Engineer: The target is a DUF4174 domain-containing protein from Sphingomonas sp. AX6.

Target sequence: MVASLLPAALVLAAPQASAPVDAMRWEERVLLVFAPKERNAALSKQRKIVGSDGDGFRDRQLRIVEVVGESVSGARDYAPRLRQRYRIANDEFAAVLVGKDGTVKLRANRPIDTTQLFTTIDAMPMRQREMAAN

Starting minibinder: NVEGLSKEEKKADYKLAKKLVKLYKKLKANGVTEESALTGDTSSGASPEALALMRIVIAVLRYLFP

Structure prediction before any mutation:
């Protein structure tokens, strides 16, 4: 047995749910993914998009928060509160990009691909300041 | 709009933003909410000075993070 097998679950599945979404303001950008249930085609597509370029998300400090039914992952928060705050019905899929200033930058009723996410983020003045500093 | 800023000016703005975010978090941890800062409401025990400081911090952060 080669001891080089990293615990992929620790890297990919480790919950980052230590704080509510409001605590991410000024720290992280947030992609909120709302779905009515785990078995939802748009949810599956959005997860594949997110998984296709994890480094691109990390480089942009873009946290994924999923609200699926009554469950929240990626934040210590409550599904009804998040749906009410972002005006998302219980029976719909939605993808919402929230900037570091806490305002909605993108809202869609279908999955948002990395091209649109990254183009939107890379145009933000604070993103340009971050890139200049690193 | 950052298009007219030098690399050094963008770096300075970023460092300022990081310092202000630390201050924002400290104020919030001490009960100074954004709502109370905007309204001047001292009913939560926050001093008028702390409320004013939070307003300034938020104003500069909103200028830096459009």
């Amino acid at each position: 047995m080669v001891a080089s097998l990293l615990p992929a679950a620790l890297v990919l599945a480790a919950p980052q749910a230590s704080a509510p979404v409001d605590a991410m303001r000024w720290e992280e950008r947030v992609l909120l993914v709302f779905a009515p249930k785990e078995r939802n085609a748009a949810l599956s597509k959005q997860r594949k998009i997110v998984g296709s370029d994890g480094d691109g998300f990390r480089d942009r400090q873009l946290r994924i928060v999923e609200v699926v039914g009554e469950s929240v992952s990626g934040a210590r928060d409550y599904a009804p509160r998040l749906r009410q705050r972002y005006r998302i019905a219980n029976d719909e899929f939605a993808a919402v990009l929230v900037g570091k200033d806490g305002t909605v930058k993108l809202r869609a009723n279908r999955p948002i691909d990395t091209t649109q996410l990254f183009t939107t983020i890379d145009a933000m003045p604070m993103r340009q300041r971050e890139m200049a500093a690193n | 709009n950052v298009e007219g800023l030098s690399k050094e000016e963008k770096k300075a703005d970023y460092k300022l933003a990081k310092k202000l975010v630390k201050l924002y978090k400290k104020l919030k941890a001490n009960g100074v909410t954004e709502e109370s800062a905007l309204t001047g409401d001292t009913s939560s025990g926050a001093s008028p000075e702390a409320l004013a400081l939070m307003r300034i911090v938020i104003a500069v952060l909103r200028y830096l993070f459009p």

Analyst: All structures and binding changes here are computed predictions, not observations.

Engineer: Does L61→P weaken the binder's hold on the target?

Analyst: Yes, the predicted hold is far weaker. L61, in the binder's third helix, rests against the target's W26, and with proline the model finds no reliable way to place the binder. Proline lacks a backbone NH and disrupts helices, so the damage probably extends beyond the lost leucine contact. The starting design remains the parent.

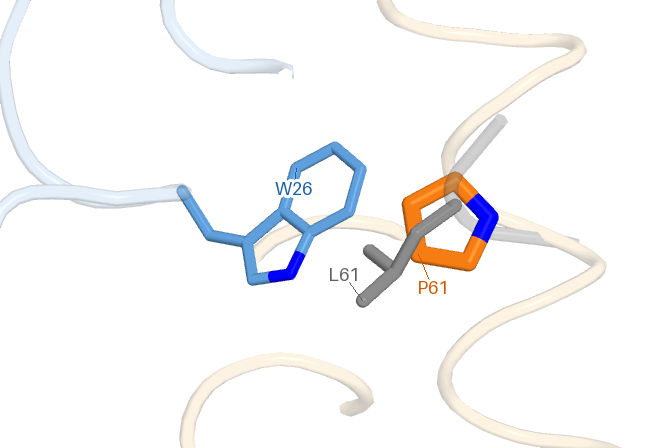
L61→P beside the target's W26, with the old side chain gray, the new one orange and target residues blue. These views use one predicted model apiece and draw its polar contacts as dashes; the description keeps to bonds found in a majority of the models.

Engineer: How would you tag the E34→Q variant: better, worse or a tie?

Analyst: Worse, by prediction. E34, in the binder's second helix, forms a salt bridge with the target's R25. Glutamine has a similar shape but no charge, and it only grazes R25 and W26. The likely problem is that it gives up the bridge without making another substantial contact. The change is dropped.

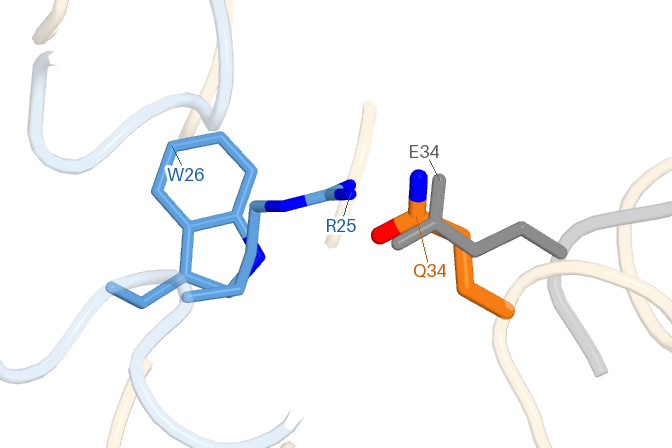
E34→Q with the target's R25 and W26.

Engineer: What's the likely effect of K10→E?

Analyst: Likely a loss in binding. K10, in the binder's first helix, lies against the target's R129 and A132. Glutamate stays on R129 and adds a salt bridge to it, but leaves A132, while the binder's V2 loses the target's Q128. The new charge pair apparently doesn't make up for the lost packing, so K10 stays.

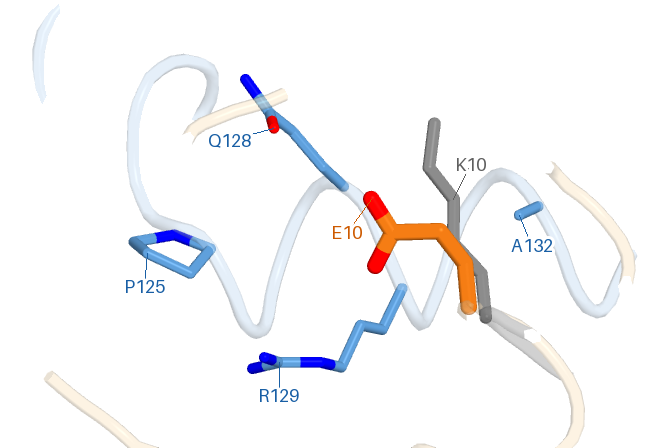
K10→E with the target's P125, Q128, R129 and A132.

Engineer: Would you expect K10→R to destabilise the complex?

Analyst: Yes, the complex is predicted to be less stable. Arginine preserves the positive charge and the contact with the target's R129, yet it too loses A132. Replacements of opposite charge share that loss, which suggests lysine's fit against A132 matters more than the sign of the charge. The parent is unchanged.

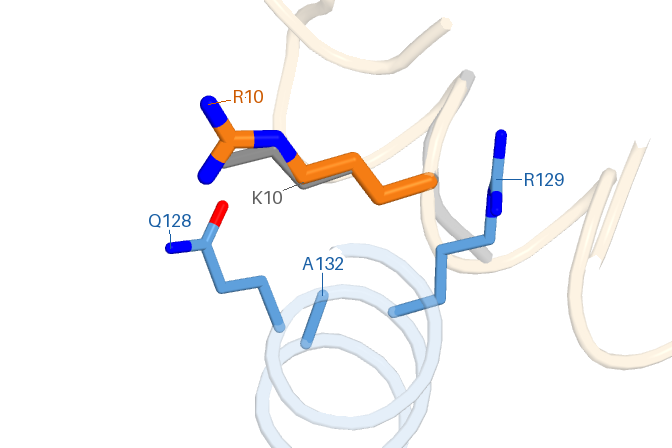
K10→R with the target's Q128, R129 and A132.

Engineer: Does F65→W loosen the binder's grip?

Analyst: Yes, the modelled grip is looser. F65, at the end of the binder's third helix, sits against the target's W26, K100 and M126. Tryptophan touches the same residues, so the contacts don't explain the loss. Its larger ring system may be awkward to accommodate, and it isn't kept.

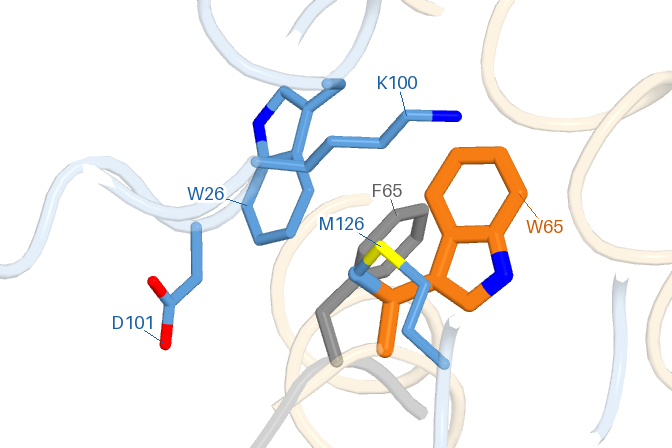
F65→W with the target's W26, K100, D101 and M126.

Engineer: Is P66→A better, worse or a tie?

Analyst: Better in the predictions, and it becomes the parent. P66, the binder's last residue, sits on the target's P125, whereas alanine just brushes M124 and P125. Less contact doesn't account for a gain. Possibly, removing the rigid proline lets the end of the preceding helix settle more comfortably.

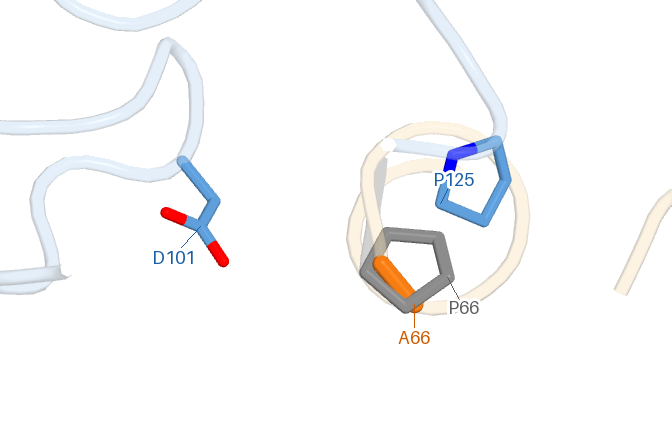
P66→A with the target's D101 and P125.

Engineer: What is N1→E likely to do on that parent?

Analyst: Likely no real change in binding. N1, in the loop that opens the binder, only skims the target's P125 and R129, and glutamate makes no lasting contact. A negative charge near an arginine probably offers little when its residue isn't held in place. N1 stays.

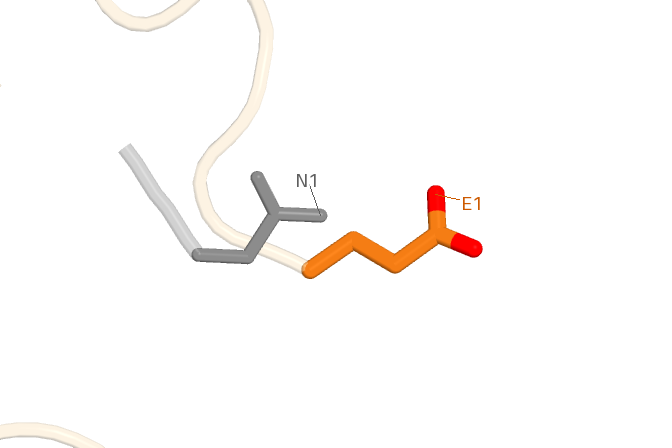
N1→E, with no target residue near enough to be drawn.

Engineer: Would L61→H make the complex less stable?

Analyst: Yes, it is likely destabilised. Histidine still lies against the target's W26. Elsewhere, the binder's N1 even gains hydrogen bonding to R129, and its V21 reaches E27, so the contacts alone don't show why it fares worse. A polar ring may suit the tryptophan less well than leucine, which is hydrophobic and favors helices. L61 is retained.

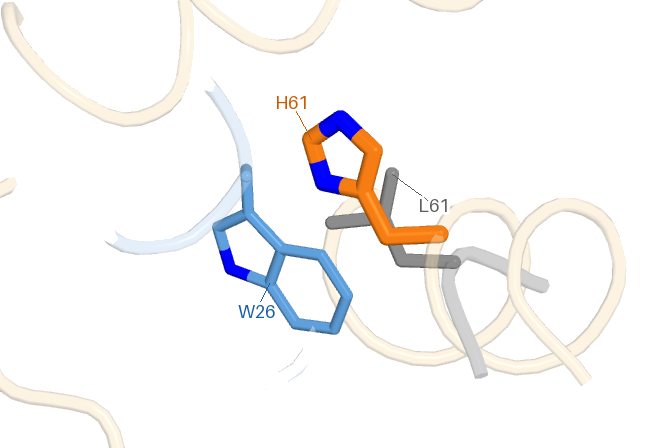
L61→H beside the target's W26.

Engineer: Does Y14→R reduce the hold on the target?

Analyst: No, the computed hold is about the same. Y14, in the binder's first helix, covers the target's R129, E130 and A133. Arginine keeps R129 and E130 but not A133. The binder's K11 also loses A132 and A133, while its F65 gains the target's D101. These shifts may offset one another, and the parent keeps tyrosine.

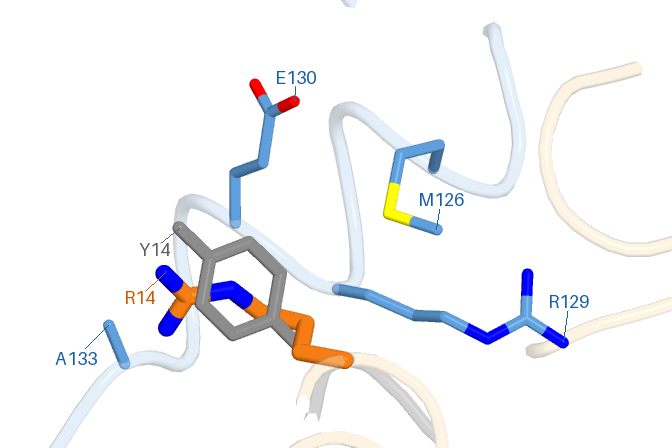
Y14→R with the target's M126, R129, E130 and A133.

Engineer: Which tag does V2→L get: better, worse or tie?

Analyst: A predicted tie. V2, in the binder's opening loop, nestles against the target's P125, Q128 and R129, and leucine does likewise. Valine seems to supply enough hydrophobic surface already, with the extra carbon finding no new partner. The change isn't carried forward.

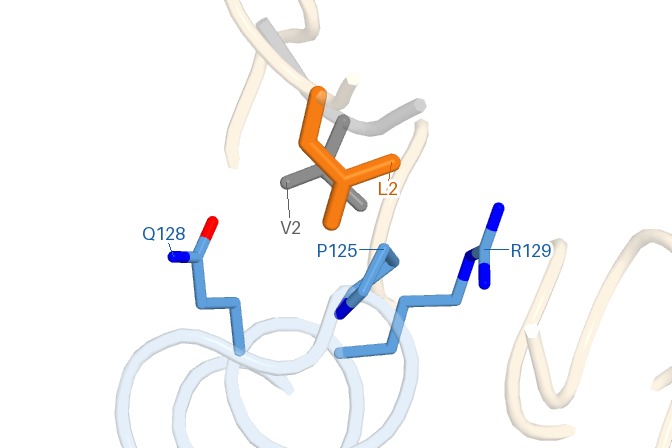
V2→L with the target's P125, Q128 and R129.

Engineer: What effect would you expect from Y14→F?

Analyst: Probably no real change in binding. Phenylalanine preserves the contacts with the target's R129, E130 and A133, so tyrosine's hydroxyl looks dispensable. Since arginine also ties, a large side chain lying across R129 and E130 may be enough, aromatic or not. Y14 remains.

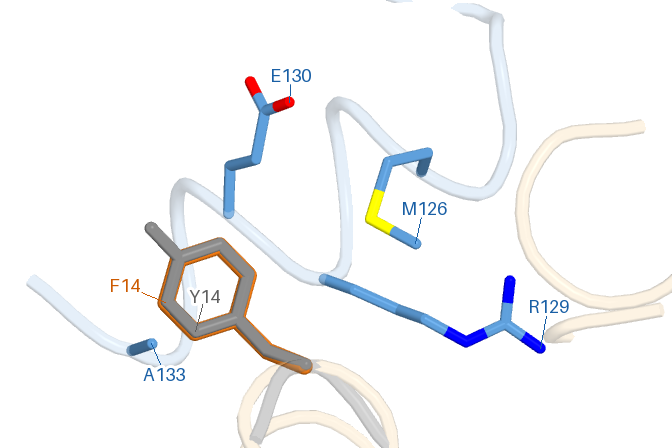
Y14→F with the target's M126, R129, E130 and A133.

Engineer: Would you expect D13→Q to destabilise the complex?

Analyst: No, it is predicted to stabilise it. D13, in the binder's first helix, lies against the target's R129 and forms a salt bridge with it. Glutamine keeps the packing and replaces the bridge with a hydrogen bond. The binder's N1 now rests on P125 and hydrogen-bonds to R129, and its F65 reaches D101.

The longer, neutral side chain may meet R129 at a more comfortable distance while leaving it accessible to other partners. This variant, carrying P66→A/D13→Q, is the new parent.

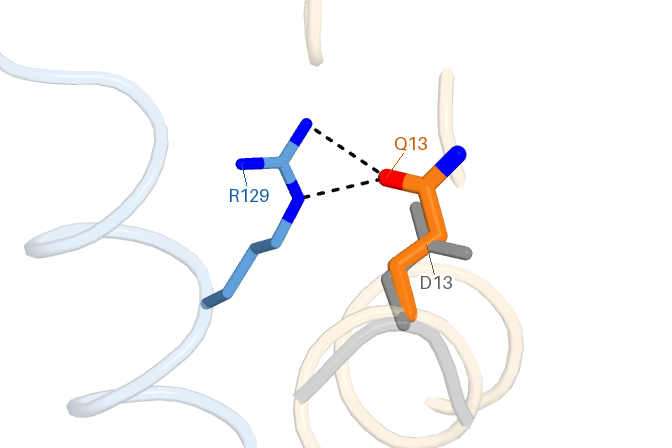
D13→Q beside the target's R129.

Engineer: Does E34→M weaken the binder's hold?

Analyst: No, the modelled hold becomes firmer. Methionine trades the salt bridge with the target's R25 for packing against that residue. An unfavorable approach between R25 and the binder's R62, both positive, also disappears.

Arginine has a hydrocarbon stretch and a flat tip that a flexible, nonpolar side chain can lie along. Glutamine made little contact here and fared worse, so the gain plausibly comes from that packing and the eased repulsion, rather than from simply removing glutamate's charge. M34 joins the parent.

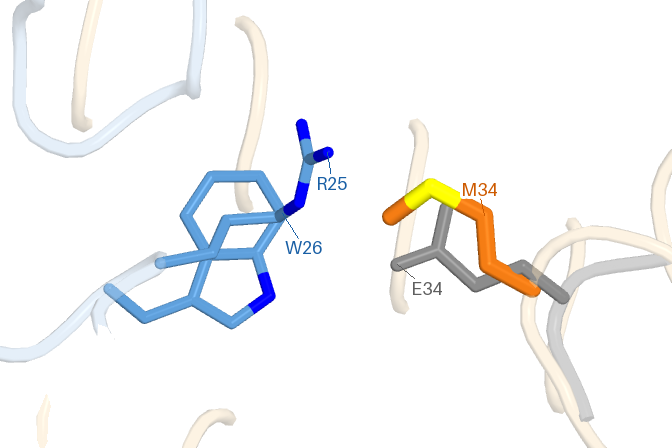
E34→M with the target's R25 and W26.

Engineer: Better, worse or tie for F65→N?

Analyst: A tie, as computed. Asparagine touches the same target residues as the parent's phenylalanine: W26, K100, D101 and M126. The binder's V21 also picks up E27, and its R62 picks up W26. The partly polar surroundings may accept a small amide, or those added contacts may compensate for the missing ring. F65 stays.

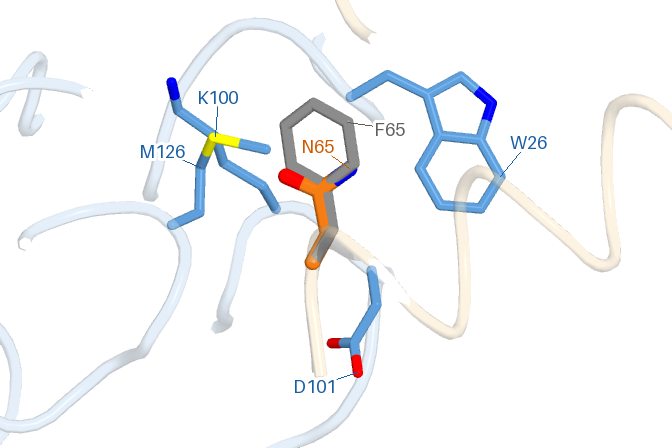
F65→N with the target's W26, K100, D101 and M126.

Engineer: What's the likely result of K25→Q?

Analyst: Binding likely stays much the same. K25, in the binder's first helix, leans on the target's E27 and forms a salt bridge with it. Glutamine makes only glancing contact with R25 and E27, while the binder's K11 regains A132. The bridge may be worth little, as is common when water competes for both charges. The parent keeps K25.

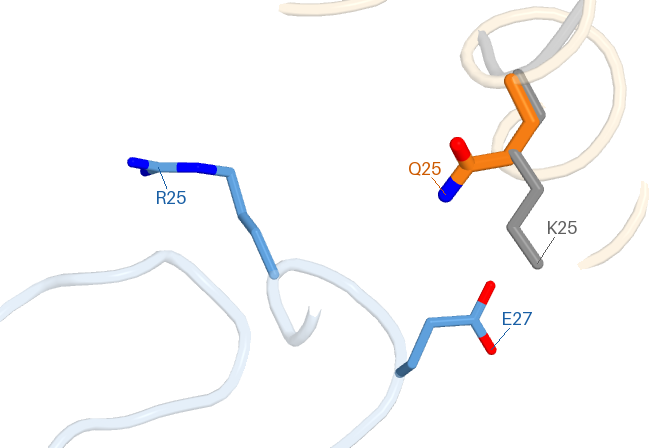
K25→Q with the target's R25 and E27.

Engineer: Should L64→M destabilise the complex?

Analyst: No, predicted stability is about the same. L64, in the binder's third helix, hydrogen-bonds to the target's R129 through its backbone. Methionine keeps that bond and adds packing on R129, and the binder's A17 meets M126. The backbone bond, which either residue can supply, may be the main contribution here. The change is not adopted.

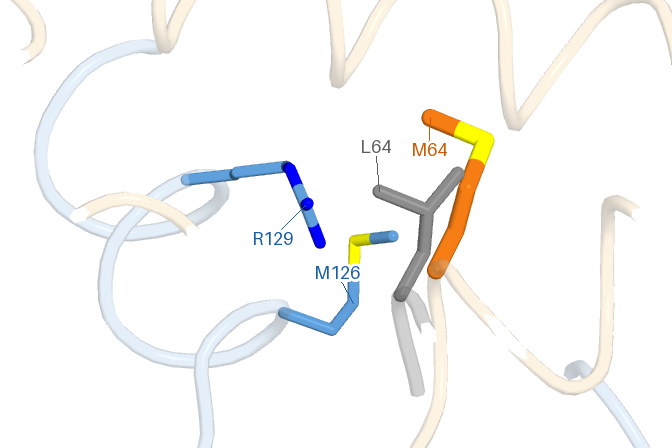
L64→M with the target's M126 and R129.

Engineer: Does F65→L reduce the binder's grip?

Analyst: No, the predicted grip is essentially unaffected. Leucine keeps the target's W26, K100 and M126 but loses D101. The binder's K11 gains A132, its Y14 gains M126 and its R62 gains W26. With asparagine also tying and tryptophan worse on an earlier parent, this site seems to tolerate smaller side chains more readily than a larger one. F65 is retained.

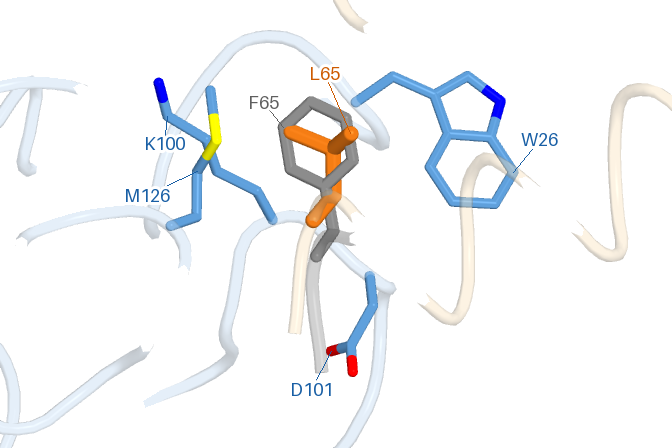
F65→L with the target's W26, K100, D101 and M126.

Engineer: Which design comes out best overall?

Analyst: The one carrying D13→Q/E34→M/P66→A. It is predicted to bind far better than the starting design, and its interface is modelled with confidence.

Final sequence: NVEGLSKEEKKAQYKLAKKLVKLYKKLKANGVTMESALTGDTSSGASPEALALMRIVIAVLRYLFA

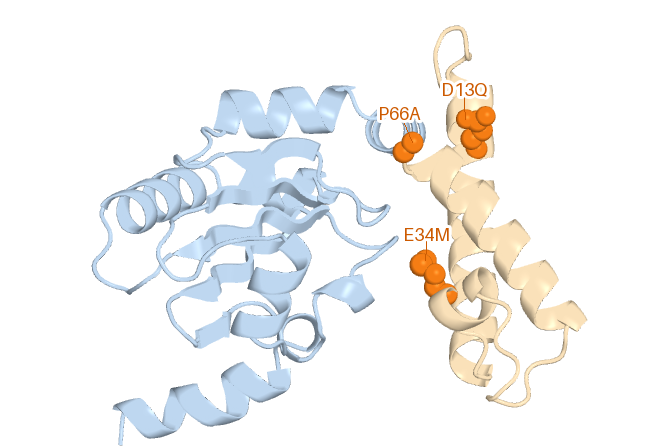
The whole final complex, with the target pale blue, the binder pale orange and the side chains that differ from the start as orange spheres.

Engineer: What does this target want from a binder?

Analyst: The predictions favor a binder that covers two patches. One is the target's helix from P125 to A133, centered on R129. There the binder does best with glutamine at 13 to hydrogen-bond to R129, and lysine at 10 to span R129 and A132. The backbone at 64 and the asparagine at 1 also bond to R129. Valine or leucine serves at 2, and tyrosine, phenylalanine or arginine at 14.

The other patch is the target's loop from R25 to E27. Its W26 is surrounded by the binder's V21, Y24, L61 and F65, with leucine preferred at 61, while R25 favors methionine lying against it from 34. Binder position 65 links the patches through W26 and M126 and accepts phenylalanine, leucine or asparagine. At 66, alanine is favored over proline.

The predictions argue against proline above all at 61, and also against histidine there, tryptophan at 65, glutamate or arginine at 10, and glutamine at 34. They give little reason to chase salt bridges: the one to E27 appears dispensable, and those to R25 and R129 are bettered by neutral side chains that stay in close contact with those arginines.